The target is a glycosyltransferase family 2 protein from the Enterobacter cloacae complex, or possibly one domain of it.

Its sequence is: MKLTVIVVLYNKIFIESNTLLSLRDCNLDNVRVVVFNNGPYQLDENEFSELSFNKCNNHEIQIMQDITNLPLSIIYNRIIAENSDSNFIMLLDDDTIIPKDYFDF

We start from this antibody Fv, with its heavy chain (HC) and light chain (LC) each numbered sequentially: VH: EVQLVESGGGLVQPGGSLRLSCAASGFTKGAYAQSWVRQAPGKGLEWVATIRLFDGDTYYLDSVKGRFTISRDSSKNTLYLQMNSLRAEDTAVYYCAPERSLRYLYWGQGTLVTVSS VL: DIQMTQSPSSLSASVGDRVTITCKASQNAGFKLAWYQQKPGKAPKTLIYLGDLLETGVPSRFSGSGSGTDFTLTISSLQPEDFATYFCLQKNNGIITFGQGTKVEIK

A model of the two together, with the target as the first chain:
Amino acid sequence: MKLTVIVVLYNKIFIESNTLLSLRDCNLDNVRVVVFNNGPYQLDENEFSELSFNKCNNHEIQIMQDITNLPLSIIYNRIIAENSDSNFIMLLDDDTIIPKDYFDF
Amino acid sequence: EVQLVESGGGLVQPGGSLRLSCAASGFTKGAYAQSWVRQAPGKGLEWVATIRLFDGDTYYLDSVKGRFTISRDSSKNTLYLQMNSLRAEDTAVYYCAPERSLRYLYWGQGTLVTVSS
Amino acid sequence: DIQMTQSPSSLSASVGDRVTITCKASQNAGFKLAWYQQKPGKAPKTLIYLGDLLETGVPSRFSGSGSGTDFTLTISSLQPEDFATYFCLQKNNGIITFGQGTKVEIK
Repeated sequence: MKLTVIVVLYNKIFIESNTLLSLRDCNLDNVRVVVFNNGPYQLDENEFSELSFNKCNNHEIQIMQDITNLPLSIIYNRIIAENSDSNFIMLLDDDTIIPKDYFDF
Repeated sequence: EVQLVESGGGLVQPGGSLRLSCAASGFTKGAYAQSWVRQAPGKGLEWVATIRLFDGDTYYLDSVKGRFTISRDSSKNTLYLQMNSLRAEDTAVYYCAPERSLRYLYWGQGTLVTVSS
Repeated sequence: DIQMTQSPSSLSASVGDRVTITCKASQNAGFKLAWYQQKPGKAPKTLIYLGDLLETGVPSRFSGSGSGTDFTLTISSLQPEDFATYFCLQKNNGIITFGQGTKVEIK
């Protein structure tokens, strides 16, 4: 079973997102995390490594960007279409502190 | 290497005004905000104000809201702090520091503001 | 707004000692907490940012832990150059708050 978690950023760098910071400590086995930067500025994807997402062995990270400030519905539909292998989709904002046991199976 | 030079401090009476400047020599790569932080003689550090470089949004310590204004001139790579209605408790060395999410990447040497009758 | 309570306000220790400094936030600070070192007459220096990430060039004897309201800076084996004042700071809704500082002195 595969879960896709979508985090949409606006007007912040990766390490400013409480959602991304808190996800580092979660059990992300069989979880794909899609980080969509909605602008207004392009981010350097290499800076994602500052988050140190290395606590989980069976997860994947996908970074997407479109700095034109798209409506959320368009962003979600695009990500869902590109991740049709997932049984579940979870939508998170960029500034929520996620409990470490949130994804416990 | 980035050098930061604060200037504009001095002695001023209560109720007076000063404008502090912070000129950067070089590019502060990685910074997403710039802050003013002060330290009263013999005391700890106190954040005063921040301006975000992306959108120009500003944030202030409650005790300085309405009296202080942070601003930036990007063409001169210079940060300003306009301080009005100064009080004795504003006496401190004022530092400017570029920020990347709680990392103050560089600090200047500071400029002293003394508010005294 | 969030208040930071830093403990202890001072301590005496010997080279080689394990030193622990704590900060407690009055509200949940998440991971937006950093630790700074300041020596007399010098500007502060970043040690730890975002709760537990080590700044480039900072020795591995420094470590940060905690999240939410309780945060700890640990120096596993104190060195002569580590005698300084240490500050925590946090950011919440764009507002930055420093702890009052912990002075680490030679015993």

Every structure and every change in binding here comes from computation, not measurement.

Round one changes HC Arg100 to Tyr in CDR-H3, LC Lys32 to Thr in CDR-L1, and LC Asp52 to Tyr in CDR-L2. Our template, meaning the best design so far, is the starting Fv, which cannot be placed reliably on the target, so the old contacts are unknown. In our computational screen, these substitutions are predicted to weaken binding. The variant's placement is also uncertain, which leaves us without a structural explanation.

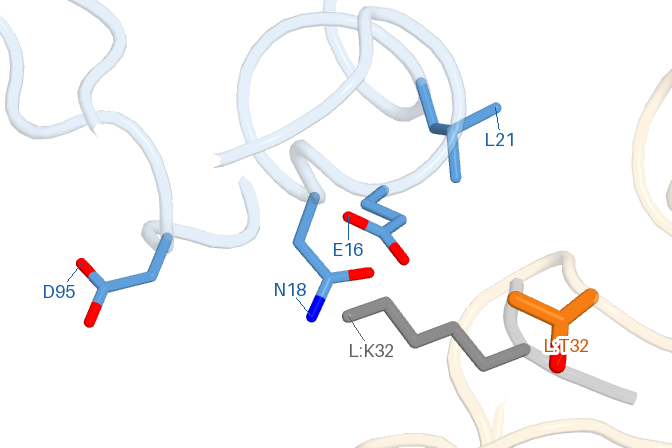
LC Lys32 to Thr, with the old side chain in gray, the new one in orange, and target Glu16, Asn18, Leu21 and Asp95 in blue. Each close-up shows one of several predicted models, with close polar atoms joined by dashes; the discussion ignores those that don't recur across predictions.

Round two, again from the start, takes HC Tyr32 to Ile in CDR-H1, HC Arg100 to Asn, and LC Leu53 to Asn in CDR-L2. Relative to the template, predicted binding deteriorates. Neither design offers contacts we can trust, and we cannot blame any single substitution.

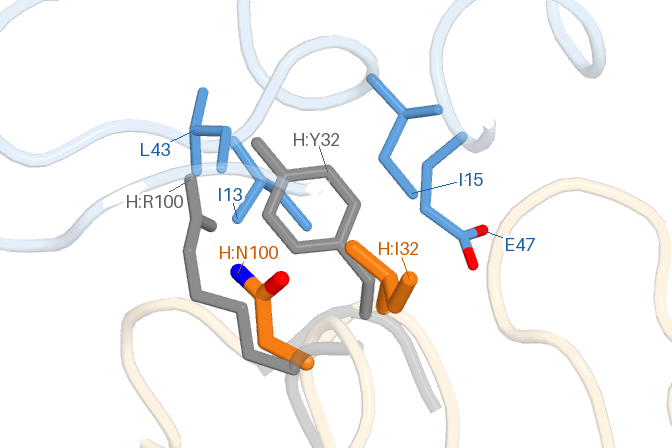
HC Tyr32 to Ile and HC Arg100 to Asn near target Ile13, Ile15, Leu43 and Glu47, with the old binder overlaid on the new pose.

Round three changes LC Gly30 to His, at a CDR-L1 position with no side chain and no known partner. Upon this substitution, the modelled complex forms more readily. We now have a credible pose, with LC His30 resting against target Ile97. A side chain here probably reaches hydrophobic surface that glycine cannot cover. This becomes the template.

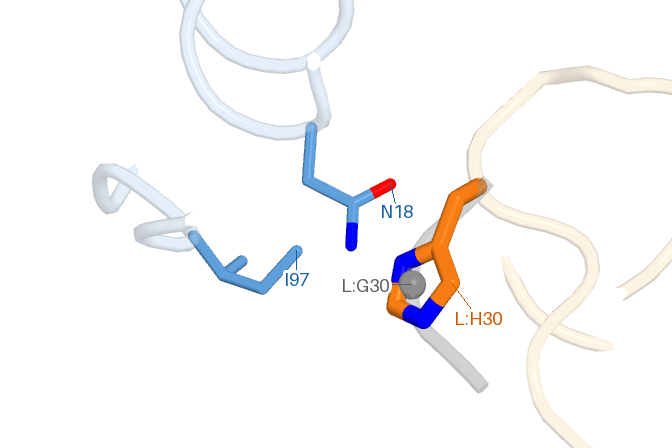
LC Gly30 to His, with target Asn18 and Ile97.

Round four takes HC Lys29 to Phe in CDR-H1, where the lysine makes no consistent contact with the target. This variant is one to drop, as it is predicted to bind worse. The phenylalanine finds no partner either. Elsewhere, HC Tyr32 loses its packing with target Ile13, HC Arg100 its packing with target Glu47, and HC Phe54 its backbone hydrogen bond to target Tyr41. Perhaps the ring shifts the loop and disturbs its neighbours.

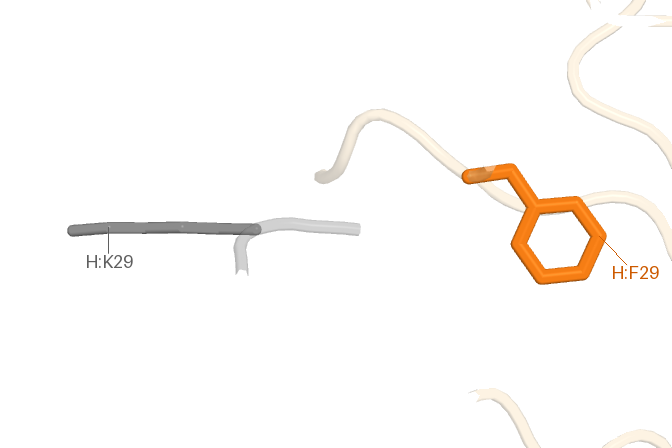
HC Lys29 to Phe, with the old binder overlaid on the new pose and no target residue close enough to draw.

Round five changes LC His30 to Val, LC Phe31 to His and LC Lys32 to Arg, all in CDR-L1. Beforehand, the histidine touches target Ile97, the phenylalanine lies against target Leu21 and Asp25, and the lysine touches that same Leu21 while hydrogen bonding to target Asn18. The model suggests that these substitutions leave affinity far higher than before.

Consider what each residue now does. LC Val30 nestles against target Leu21, Ser22 and Ile97. LC His31 lies against target Leu21 and Arg24, and hydrogen bonds to Arg24, Asp25 and the Leu21 backbone. LC Arg32 keeps the lysine's contacts and adds a hydrogen bond to the backbone of target Ile15. Further away, HC Tyr32 gains a bond to the backbone of target Asp44, while HC Phe54 leaves target Leu43. The loop seems better matched to a helix that mixes greasy and polar groups, though the credit belongs to the set. We carry all three forward.

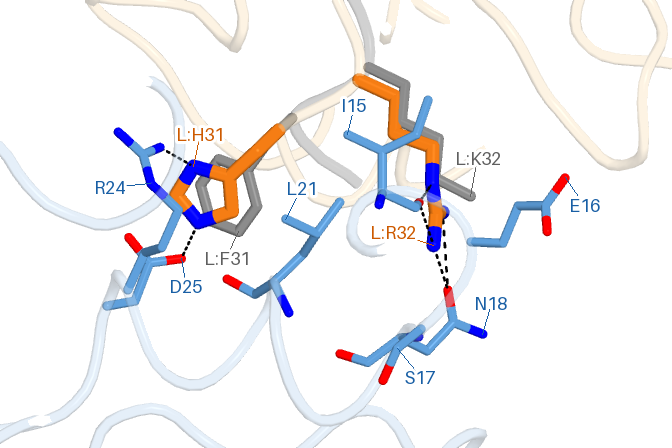
LC Lys32 to Arg and LC Phe31 to His, with target residues including Ile15, Asn18, Leu21, Arg24 and Asp25.

Round six takes HC Tyr32 to Ser, HC Arg100 to Lys and LC Arg32 to Lys. The tyrosine touches target Ile13, Leu43 and Glu47, and hydrogen bonds to Glu47 and the Asp44 backbone. HC Arg100 leans on target Glu47 and forms salt bridges with target Asp44 and Glu50, while LC Arg32 holds target Ile15, Asn18 and Leu21. Our screen predicts much weaker binding, and the pose is no longer reliable. Serine probably cannot replace the ring's surface, nor lysine the reach and hydrogen bonding of arginine, but we cannot separate these effects.

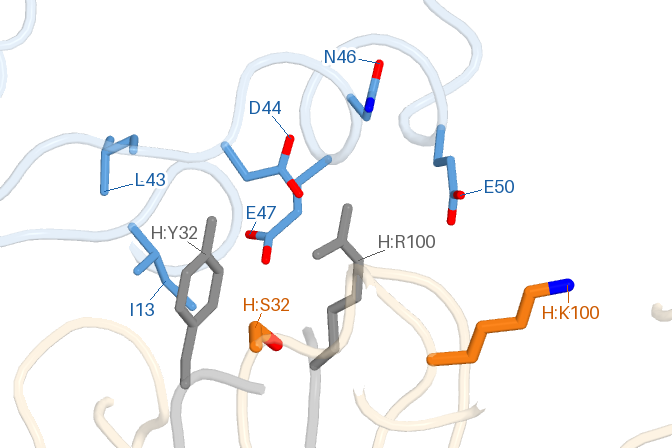
HC Tyr32 to Ser and HC Arg100 to Lys, with target residues including Ile13, Leu43, Asp44, Glu47 and Glu50.

Round seven changes LC His31 to Arg. Recall that this histidine bonds to target Arg24, Asp25 and the Leu21 backbone. Against the template, predicted binding deteriorates sharply. The arginine forms a salt bridge with target Asp25, but gives up the backbone bond and puts its positive charge beside target Arg24. HC Arg100 also loses its bridge to target Asp44, and LC Leu50 its backbone hydrogen bond to target Arg24. Repulsion and lost bonds likely outweigh the new pairing.

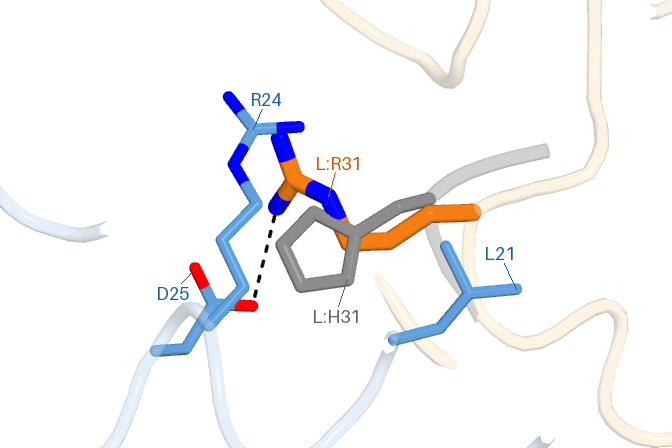
LC His31 to Arg, with target Leu21, Arg24 and Asp25.

Round eight takes HC Ser101 to Leu in CDR-H3. The serine touches target Ile15 and hydrogen bonds to target Glu47. With this substitution, the complex is expected to form about as readily. Leucine only grazes those residues, and the bonds from HC Tyr32 and HC Arg100 to target Asp44 disappear. A new hydrogen bond between HC Asp55 and target Asn11 may help compensate. The template keeps its serine.

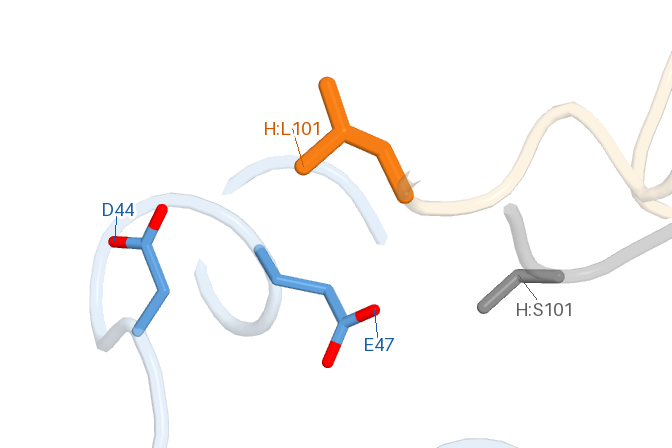
HC Ser101 to Leu near target Asp44 and Glu47, with the old binder overlaid on the new pose.

Round nine changes LC His31 to Asn, again opposite target Leu21, Arg24 and Asp25. This variant is a drop, with weaker predicted binding. Asparagine preserves only the bond to the target's Leu21 backbone. Taken with the arginine result, this suggests that histidine is large enough to engage both charged target residues without bringing a fixed positive charge of its own.

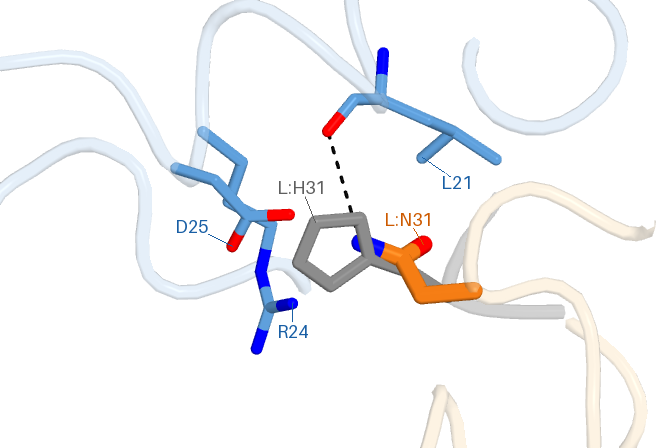
LC His31 to Asn, with target Leu21, Arg24 and Asp25.

Round ten combines HC Leu102 to Phe in CDR-H3, LC His31 to Asn, and LC Tyr49 to Arg in the framework. The leucine touches target Ile15, the histidine has the partners we just discussed, and the tyrosine hydrogen bonds to the backbone of target Glu50. The model puts affinity lower than before. Phenylalanine still meets target Ile15, but the asparagine hardly reaches the helix and the arginine only brushes target Glu50. Lost hydrogen bonds are a plausible cause, particularly as the asparagine is unfavourable on its own.

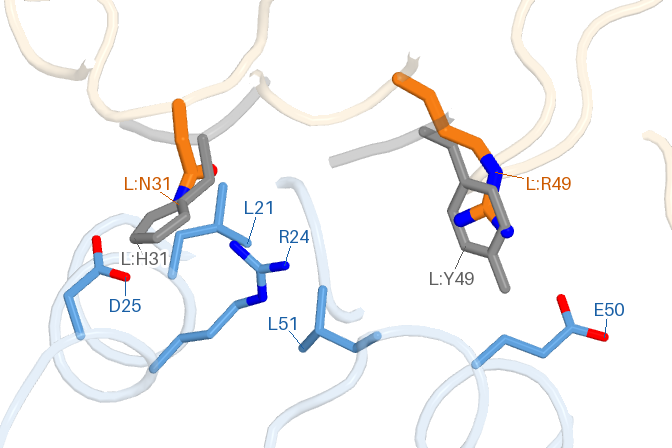
LC His31 to Asn and LC Tyr49 to Arg, with target Leu21, Arg24, Asp25, Glu50 and Leu51.

Round eleven takes HC Ala33 to Leu in CDR-H1, where the alanine has no lasting contact with the target. In our screen, this is predicted to strengthen binding. Leucine does not engage the target either, but HC Phe54 regains its contact with target Leu43. The benefit may be indirect, with the larger side chain supporting the neighbouring CDR-H2 loop. HC Leu33 joins the template.

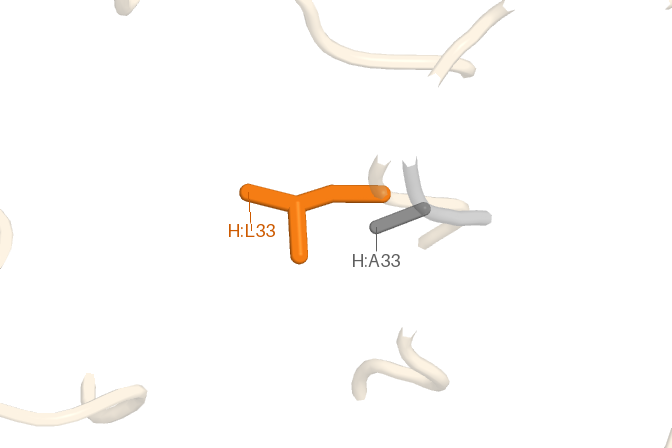
HC Ala33 to Leu, with no target residue close enough to draw.

Round twelve changes LC Leu53 to Asn, this time alone. The leucine sits against target Ser52. Relative to the template, computed binding falls steeply, and the Fv can no longer be placed with confidence. Leucine's nonpolar bulk may steady this part of the interface, though so modest a contact does not fully explain so large a loss.

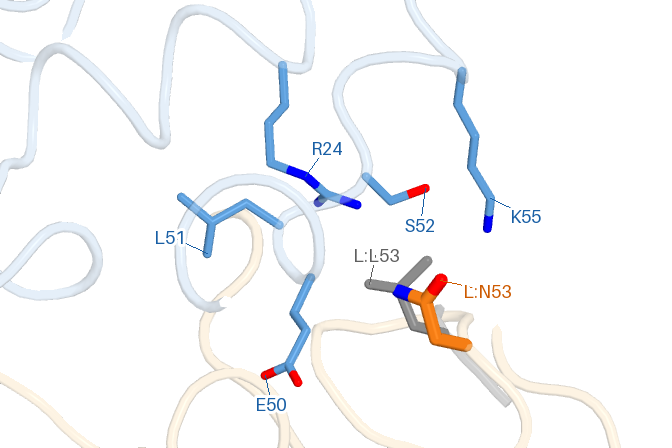
LC Leu53 to Asn near target Arg24, Glu50, Leu51, Ser52 and Lys55, with the variant overlaid on the template's pose.

Round thirteen takes HC Lys29 to Phe, LC Leu33 to Val in CDR-L1, and LC Asn92 to Gln in CDR-L3. None of the old residues consistently touches the target. Upon these substitutions, the modelled complex forms far less readily. The new residues also lack partners, yet HC Tyr32 loses its bond to the backbone of target Asp44, and HC Phe54 and HC Arg100 lose their packing with target Leu43 and Glu47, respectively. This echoes round four and suggests displaced loops, although the LC substitutions may contribute too.

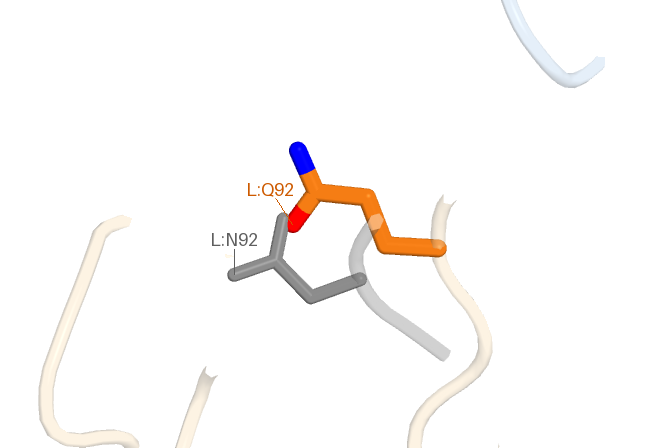
LC Asn92 to Gln, with no target residue close enough to draw.

Round fourteen changes LC Gly94 to Asn in CDR-L3, where the glycine has no regular partner on the target. The prediction is essentially no gain, no loss. Asparagine hydrogen bonds to target Glu16, HC Tyr104 meets target Ile15, and LC His31 settles against target Asp25, but LC Ser67 loses its hydrogen bond to that aspartate. These changes may roughly cancel, and the template stands.

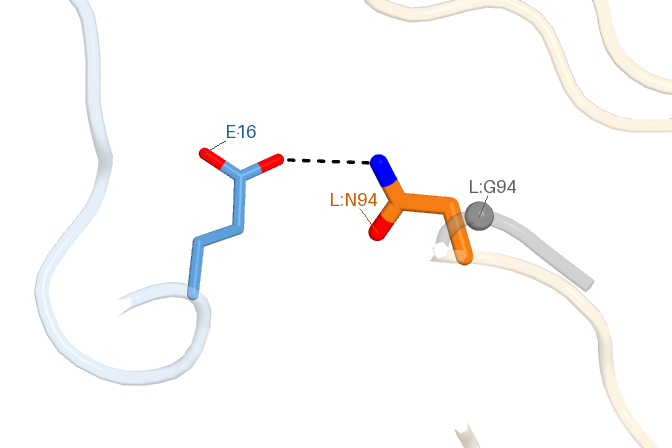
LC Gly94 to Asn, with target Glu16.

Round fifteen takes HC Leu102 to Gly, where the leucine rests against target Ile15. The model suggests that this leaves affinity far lower than before. Glycine scarcely reaches that isoleucine. HC Ser101 switches its hydrogen bond from target Glu47 to Glu50, HC Arg100 loses a salt bridge to target Glu47, and LC Val30 slips off target Asn18. Removing the side chain probably both uncovers hydrophobic surface and loosens CDR-H3.

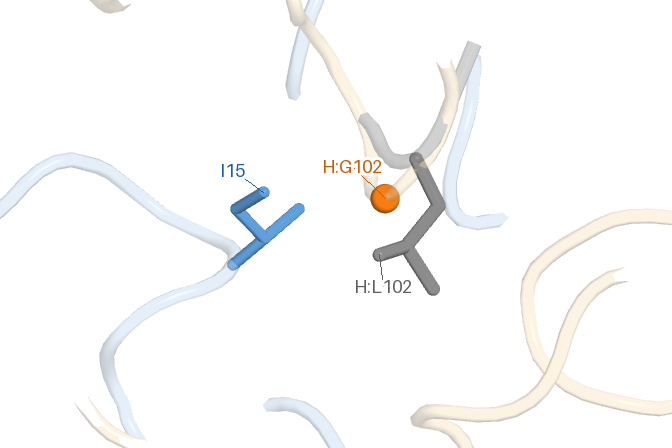
HC Leu102 to Gly, with target Ile15.

The best design is therefore the one from round eleven, carrying HC Ala33 to Leu, LC Gly30 to Val, LC Phe31 to His and LC Lys32 to Arg. It is predicted to bind far better than the start, with moderate confidence in the interface.

Its sequence is: VH: EVQLVESGGGLVQPGGSLRLSCAASGFTKGAYLQSWVRQAPGKGLEWVATIRLFDGDTYYLDSVKGRFTISRDSSKNTLYLQMNSLRAEDTAVYYCAPERSLRYLYWGQGTLVTVSS VL: DIQMTQSPSSLSASVGDRVTITCKASQNAVHRLAWYQQKPGKAPKTLIYLGDLLETGVPSRFSGSGSGTDFTLTISSLQPEDFATYFCLQKNNGIITFGQGTKVEIK

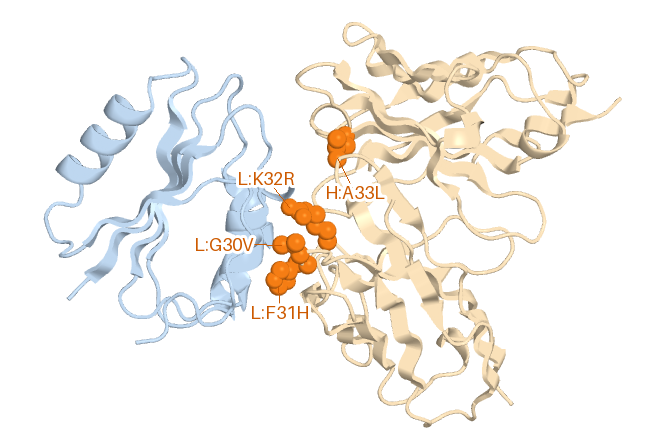
The whole final complex, with the target in pale blue, the binder in pale orange, and side chains that differ from the start as orange spheres.

So what does this target want? Along its helix from Asn18 to Asp25, the predictions favor a CDR-L1 combination: compact, hydrophobic LC Val30, which also reaches target Ile97; the hydrogen-bonding ring of LC His31; and the long donor side chain of LC Arg32. Nearby, they favor leucine over asparagine at LC position 53, while LC Asp52 pairs with target Arg24.

On the HC side, the favored design covers target Ile13, Tyr41 and Leu43 with aromatic HC Tyr32 and Phe54, and target Ile15 with hydrophobic HC Leu102. HC Arg52, Arg100 and Arg103 meet target Glu16, Glu47 and Glu50, respectively, and HC Leu33 appears to help indirectly. The predictions argue against a positive charge at LC position 31 beside target Arg24, against glycine at HC position 102, and against phenylalanine at HC position 29, even though that residue lies outside the contact surface.